The target was a DUF4326 domain-containing protein from Alphaproteobacteria. Its site was a largely helical surface that mixed hydrophobic and basic side chains, and the binder was an 86-residue minibinder. All structures and binding effects described here were computed, not measured.

Target sequence: MCRILNKRTGTHDGAVYIGRGSKWGNPFVIGKDGTRAEVIEKYGRWLADQHLLLRSLDELHDRDLLCFCAPLACHGDLLKTLANANRRERVEWWRKVKAAA

Starting binder: GEEEEEEEELSFDEVMRRFEAQSPEAQRIFKERVDAFFMGLESYTEEAKRKARRAFRKHLKAKGMSSSTIRAGMSYFSFALDLFTA

This is the structural model for those sequences.
């Protein structure tokens, strides 16, 4: 089962880095752009506009994901869900996000 | 021997580079048309994708876009469509 791992804790061979500096990074900063929950929500709306990243989600399928946030909630929770969803589930998520905008 | 896969010719980086070279208006149109397709999708079939690609190309031609801009748009649209197919 895929995990979201903290880069500050131990060795993480084979994990994919999803933090700031990678294409998967959350561009919204806690404090500056809102609370932790708010920047995660903003990430979801932003990601729904990133067609090329959405097309690339299979890169994260069945992989451990690495950031600095674990065990706290972060954008990695969404990425894990979508990376392991089928295409129908991904479209349903996308439509919900677009309808709420 | 198998022919080279189209994905090797249409990597994330190549599609992104072509997209980024286009005007802000072309970029907006490409994104809006992808969104419109998925918001309006009634059937998740290869026929629906083919019809969408044809309509998209006609739309860009009607806007007077250059051949190079249309090619960039088609690569973007096709790349995005492959995410949401069974």
């Amino acid at each position: 089962m895929c995990r979201i791992l903290n880069k500050r804790t131990g060795t993480h061979d084979g994990a994919v880095y999803i933090g700031r500096g990678s294409k998967w990074g959350n561009p919204f900063v806690i404090g500056k752009d809102g609370t932790r929950a708010e920047v995660i929500e903003k990430y979801g709306r932003w990601l729904a506009d990133q067609h090329l990243l959405l097309r690339s989600l299979d890169e994260l399928h069945d992989r451990d994901l690495l950031c600095f946030c674990a065990p706290l909630a972060c954008h990695g929770d969404l990425l894990k869900t979508l990376a392991n969803a089928n295409r129908r589930e991904r479209v349903e998520w996308w439509r919900k996000v677009k309808a709420a905008a | 021997g198998e022919e080279e896969e189209e994905e090797e010719e249409l990597s994330f980086d190549e599609v992104m580079r072509r997209f980024e070279a286009q005007s802000p208006e072309a970029q907006r149109i490409f994104k809006e048309r992808v969104d419109a397709f998925f918001m309006g999708l009634e059937s998740y079939t290869e026929e629906a994708k083919r019809k969408a690609r044809r309509a998209f190309r006609k739309h860009l031609k009607a806007k007077g876009m250059s051949s190079s801009t249309i090619r960039a748009g088609m690569s973007y649209f096709s790349f995005a469509l492959d995410l949401f197919t069974a």

In the starting model, binder helix 1 covered target L52, helix 2 ran past target H51, W94, R95 and K98, and helix 4 lay against target H51, L52, L54 and R55. The binder's tail reached target R87 through W94. Each variant was made from the running best, initially this design, and all changes refer to binder residues.

The change M39L raised predicted binding. In helix 2, methionine had touched target W94 and R95, whereas leucine touched only W94. The shorter, less flexible side chain may have suited the indole ring, although the contacts alone did not explain the gain. M39L was carried forward.

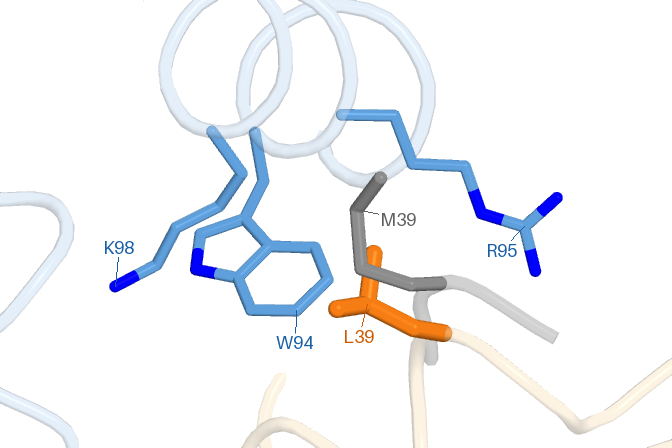
M39L beside target W94, R95 and K98, with the old side chain gray, the new one orange and target residues blue. The close-ups each come from a single predicted structure, whose polar contacts are dashed; some don't hold up in repeat predictions, and the text doesn't count them.

After F79D, L83Q and F84W, the binder was predicted to hold the target far more loosely than the running best did. The original residues, in helix 4 and the tail, had covered target H51, L52, L54, V91 and W94, among others. The variant could not be placed reliably, plausibly because polar groups now faced a hydrophobic patch.

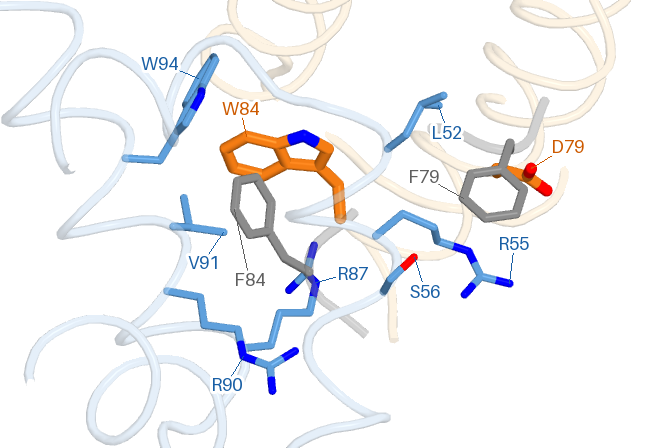
F84W and F79D laid onto the earlier pose, near target L52, R55, V91 and W94.

With F38D, L41I and Y44F, modelled engagement was impaired. In helix 2, aspartate still touched target W94 but lacked the backbone hydrogen bond to target R95. In the following loop, I41 kept its own bond to R95, and F44 lost a marginal contact with target R87. Exchanging an aromatic ring for a charge beside W94 was a likely cost.

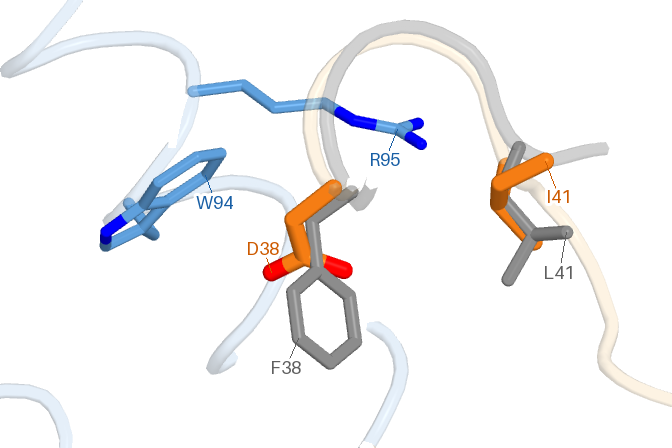
F38D and L41I with target W94 and R95.

Between the running best and the variant with F12Y, L39K and A86V, the predictions favored the running best. Y12 retained the helix 1 contacts with target K23, L52 and L53, and terminal V86 only grazed the target. K39 stayed on target W94 but also met target K98, so repulsion between lysines may have contributed.

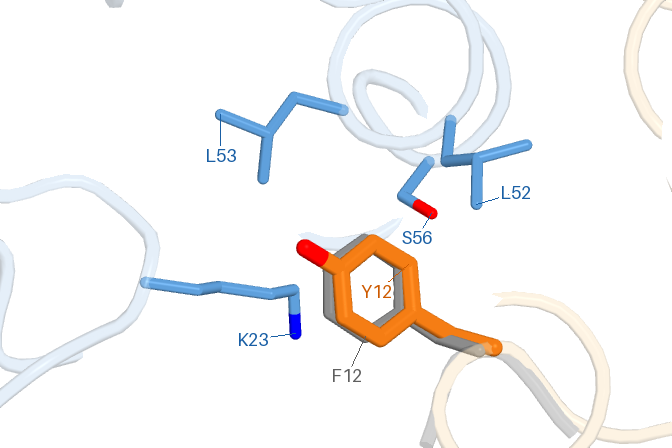
F12Y with target K23, L52, L53 and S56.

E42P kept predicted binding steady. Neither residue at this loop position contacted the target consistently, and the backbone hydrogen bond from binder L41 to target R95 disappeared at no evident cost. The running best stayed unchanged.

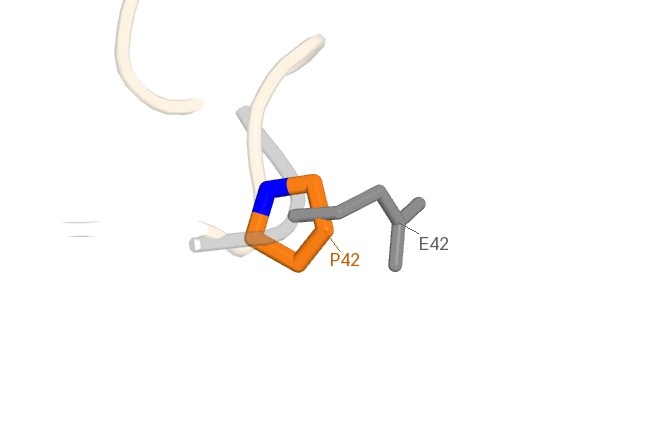
E42P, with no target residue close enough to be drawn.

F12M and V15M left the binder with a much looser predicted hold. M12 kept target K23 and L52 but lost L53, while M15 only brushed L52, on which valine had rested. Flexible methionines apparently fitted these leucines less well than the original helix 1 pair.

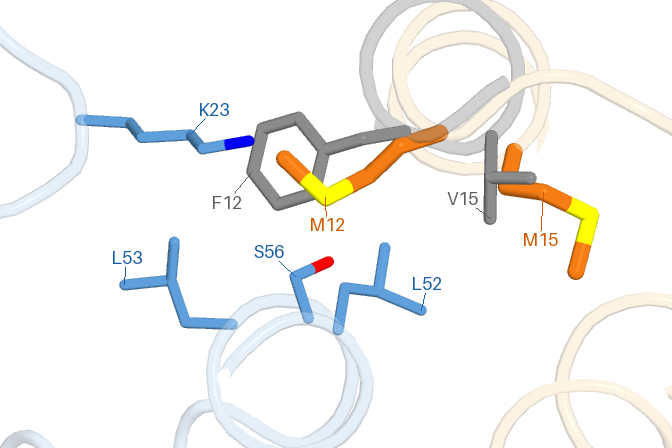
F12M and V15M near target K23, L52 and L53.

V34E alone severely impaired modelled engagement. Valine in helix 2 had sat against target H51, and with glutamate no reliable binding arrangement emerged. The probable cause was a longer, charged side chain in a close-fitting space, where it would have to shed water.

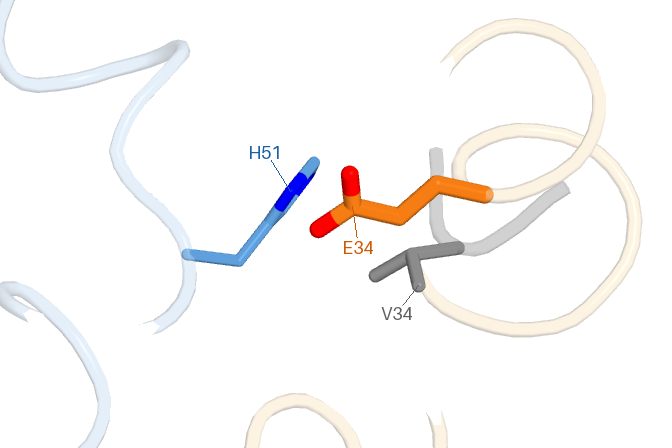
V34E laid onto the earlier pose beside target H51.

Against a variant with V34R, F38Y and D82H, the running best was by far the better predicted binder. Binder V34 had contacted target H51, F38 had met W94 and R95, and D82 had met R55. The variant's placement was uncertain. Arginine at 34 was suspect, given the glutamate result, but its effect was not isolated.

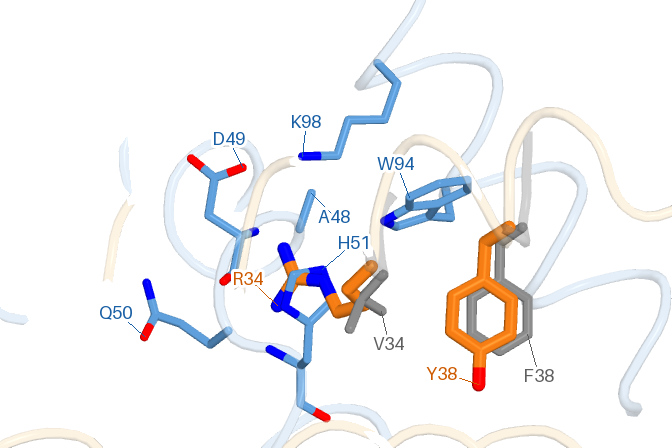
V34R and F38Y laid onto the earlier pose near target D49, H51, W94 and K98.

Together, R33A, E47A and L83M raised predicted binding. Positions 33 and 47, in helices 2 and 3, had no stable target contact before or after. M83 kept leucine's contacts with target H51 and L54 and extended to R55 and W94. Its longer nonpolar reach was a plausible explanation, though the alanines could have acted indirectly. All three changes were carried forward.

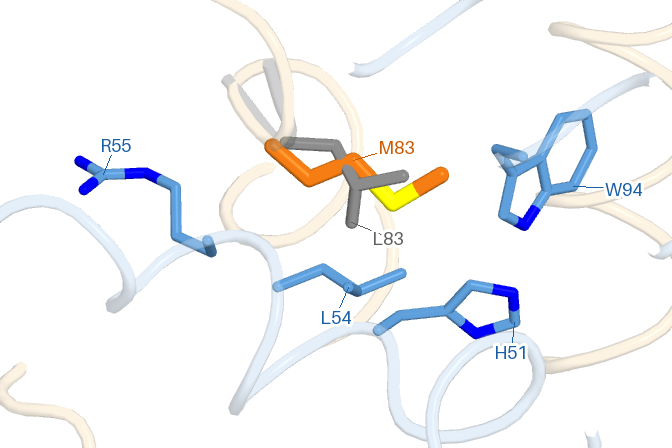
L83M among target H51, L54, R55 and W94.

After V34I and F38K, the computed hold was far looser. I34 still touched target H51, and K38 hydrogen-bonded to it while staying on W94. However, binder Y76 lost its hydrogen bond to H51, and binder K31 lost both H51 and the target D49 backbone. Crowding around the histidine seemed likely, and new bonds from binder T85 to target D58 did not compensate.

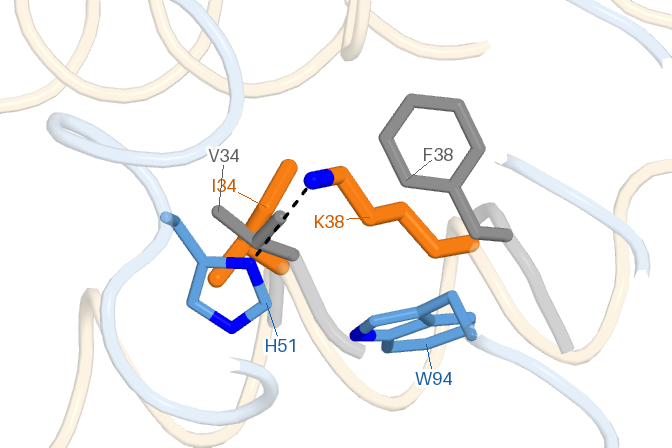
F38K and V34I with target H51 and W94.

When the binder took on L41D, D82Q and M83P, its expected engagement was greatly impaired. Q82 stayed on target R55, but D41 lost the backbone bond to target R95, and P83 gave up target H51, L54 and W94. Binder K31 also lost its bond to target D49. Proline has little reach and may have distorted the end of helix 4.

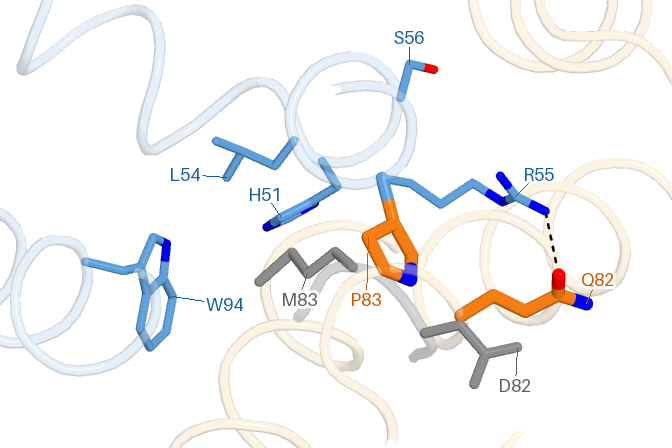
M83P and D82Q near target H51, L54, R55 and W94.

Of the running best and the variant with L41M and M83S, the former was predicted to bind better. M41 preserved the backbone bond to target R95. S83 hydrogen-bonded to the target R55 backbone but no longer reached H51 or W94, and binder F84 lost target R87 and R90. New polar contacts, including others to R95, apparently did not replace the lost packing.

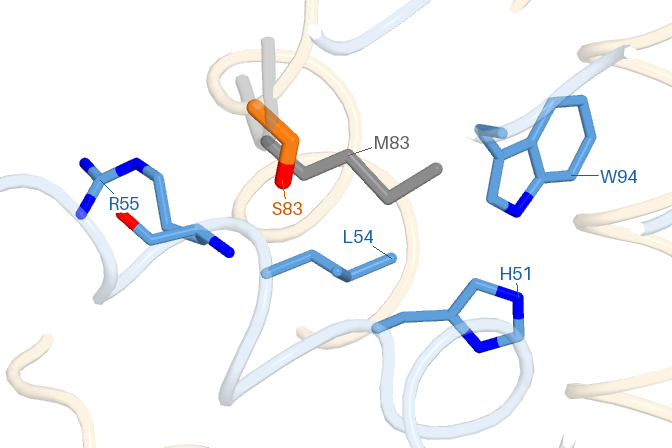
M83S with target H51, L54, R55 and W94.

F12M by itself lowered predicted binding. Methionine kept target L52 but traded K23 and L53 for R55, and binder F79 came off L52. This suggested that the phenyl ring both covered its own patch and supported neighboring packing.

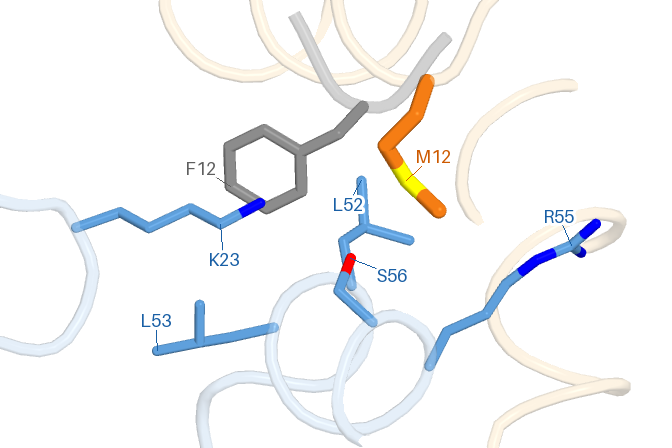
F12M with target K23, L52, L53 and R55.

With V15M and K31R, the binder was expected to hold the target more loosely. M15 still lay against target L52 and R31 against target H51, but the helix 2 lysine's hydrogen bond to the target D49 backbone was gone. Either that loss or the extra length at 15 could have been responsible.

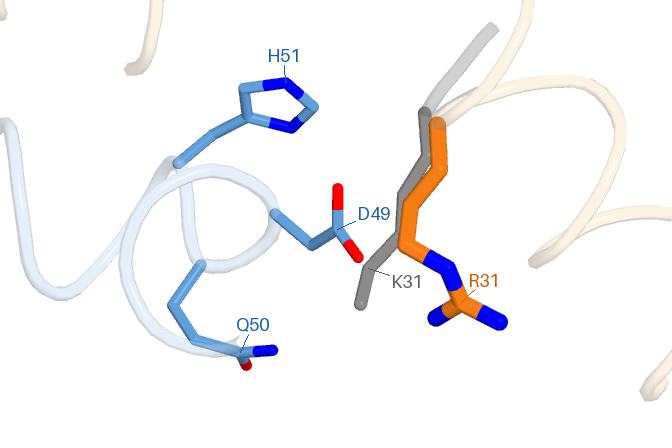
K31R beside target D49, Q50 and H51.

M16Y, V34F and D35Q sharply impaired modelled engagement. The binder shifted: position 16 moved from target L52 to A99, and position 34 from target H51 to V91. Binder D35 had made a hydrogen bond to H51 and a salt bridge to target K98, whereas Q35 merely grazed target R88. Added bulk and the lost charge may together have dislodged the helices.

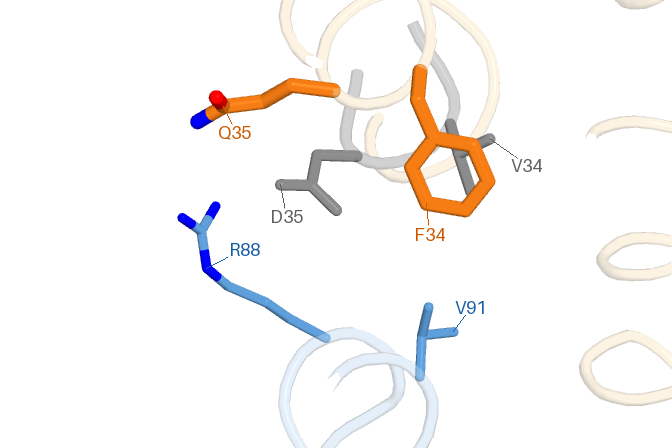
D35Q and V34F near target R88 and V91, with the old binder laid onto the new pose.

Compared with a variant carrying E9D, V15T and M83E, the running best was much the stronger predicted binder. The shorter D9 lost a loop salt bridge to target R55, while T15 stayed on target L52. E83 formed salt bridges with target R87 and R90 but left H51, L54 and W94. Charge pairing seemed a poor substitute for nonpolar contact here, although the other changes may have shared the cost.

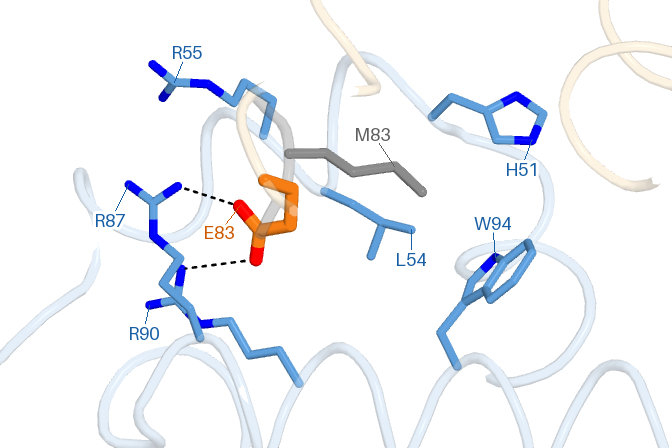
M83E with target H51, L54, R55, R87, R90 and W94.

E42P combined with D82E raised predicted binding. In helix 4, E82 stayed against target R55 and added a backbone hydrogen bond to target R87. P42 had no consistent contact, but binder Y44 replaced L41 in bonding to target R95. Binder D35 shifted its packing from target W94 to K98, and binder M83 lost target H51. Because E42P alone had been neutral in an earlier background, the gain probably came from D82E or the combination. Both were carried forward.

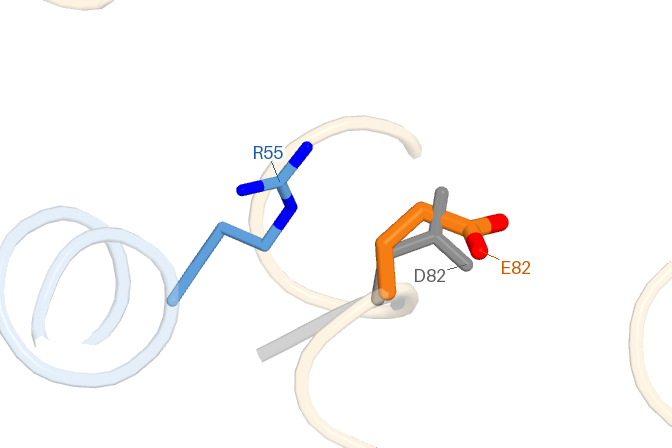
D82E beside target R55.

After K31E and M83D, the predicted hold was far looser, and no dependable model of the complex was obtained. Binder K31 had hydrogen-bonded to target Q50 and the D49 backbone, and M83 had rested on target L54. The new carboxylates would presumably have faced an acidic residue and a hydrophobic one, respectively.

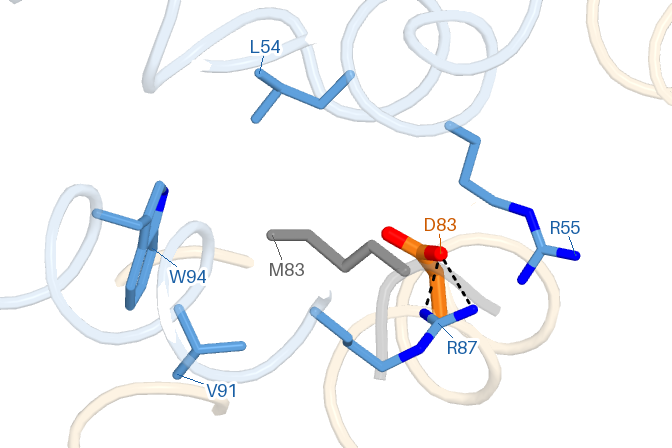
M83D laid onto the earlier pose near target L54, R55, R87 and W94.

The best design overall carried R33A, M39L, E42P, E47A, D82E and L83M. It was predicted to bind far better than the starting design, and its interface was modelled with confidence.

Final binder: GEEEEEEEELSFDEVMRRFEAQSPEAQRIFKEAVDAFFLGLPSYTEAAKRKARRAFRKHLKAKGMSSSTIRAGMSYFSFALEMFTA

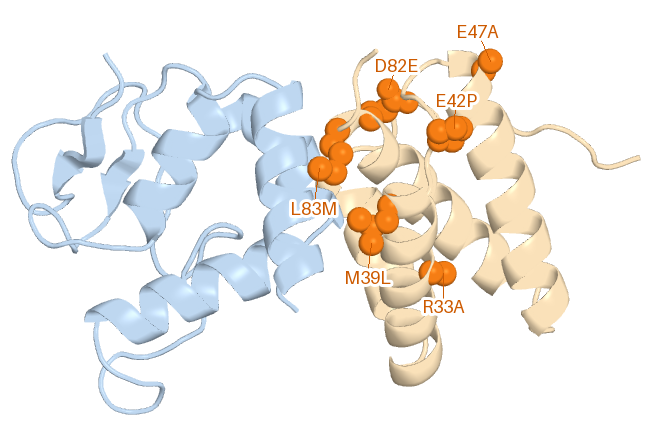
The final complex, with the target pale blue, the binder pale orange and side chains that differ from the start as orange spheres.

Overall, the predictions favored a binder that covered target H51, L52, L54 and W94 with well-fitted nonpolar side chains. On the binder, this meant aromatic F12 and F79 with compact V15 around L52, a small V34 against H51, F38 and L39 on W94, and methionine at 83 against L54. Single changes supported the choices at 12, 34 and 39, while the rest were inferred from combined changes.

Around this core, the favored design placed binder K31 at target D49 and Q50, binder D35 and Y76 at target H51, D35 also at target K98, and binder E82 by target R55 and R87. The predictions disfavored methionine at 12, along with variants that put charge or bulk at 34, charge at 38 or 39, or polar residues or proline at 83. Despite the site's many basic residues, added salt bridges and hydrogen bonds did not rescue variants that gave up hydrophobic packing.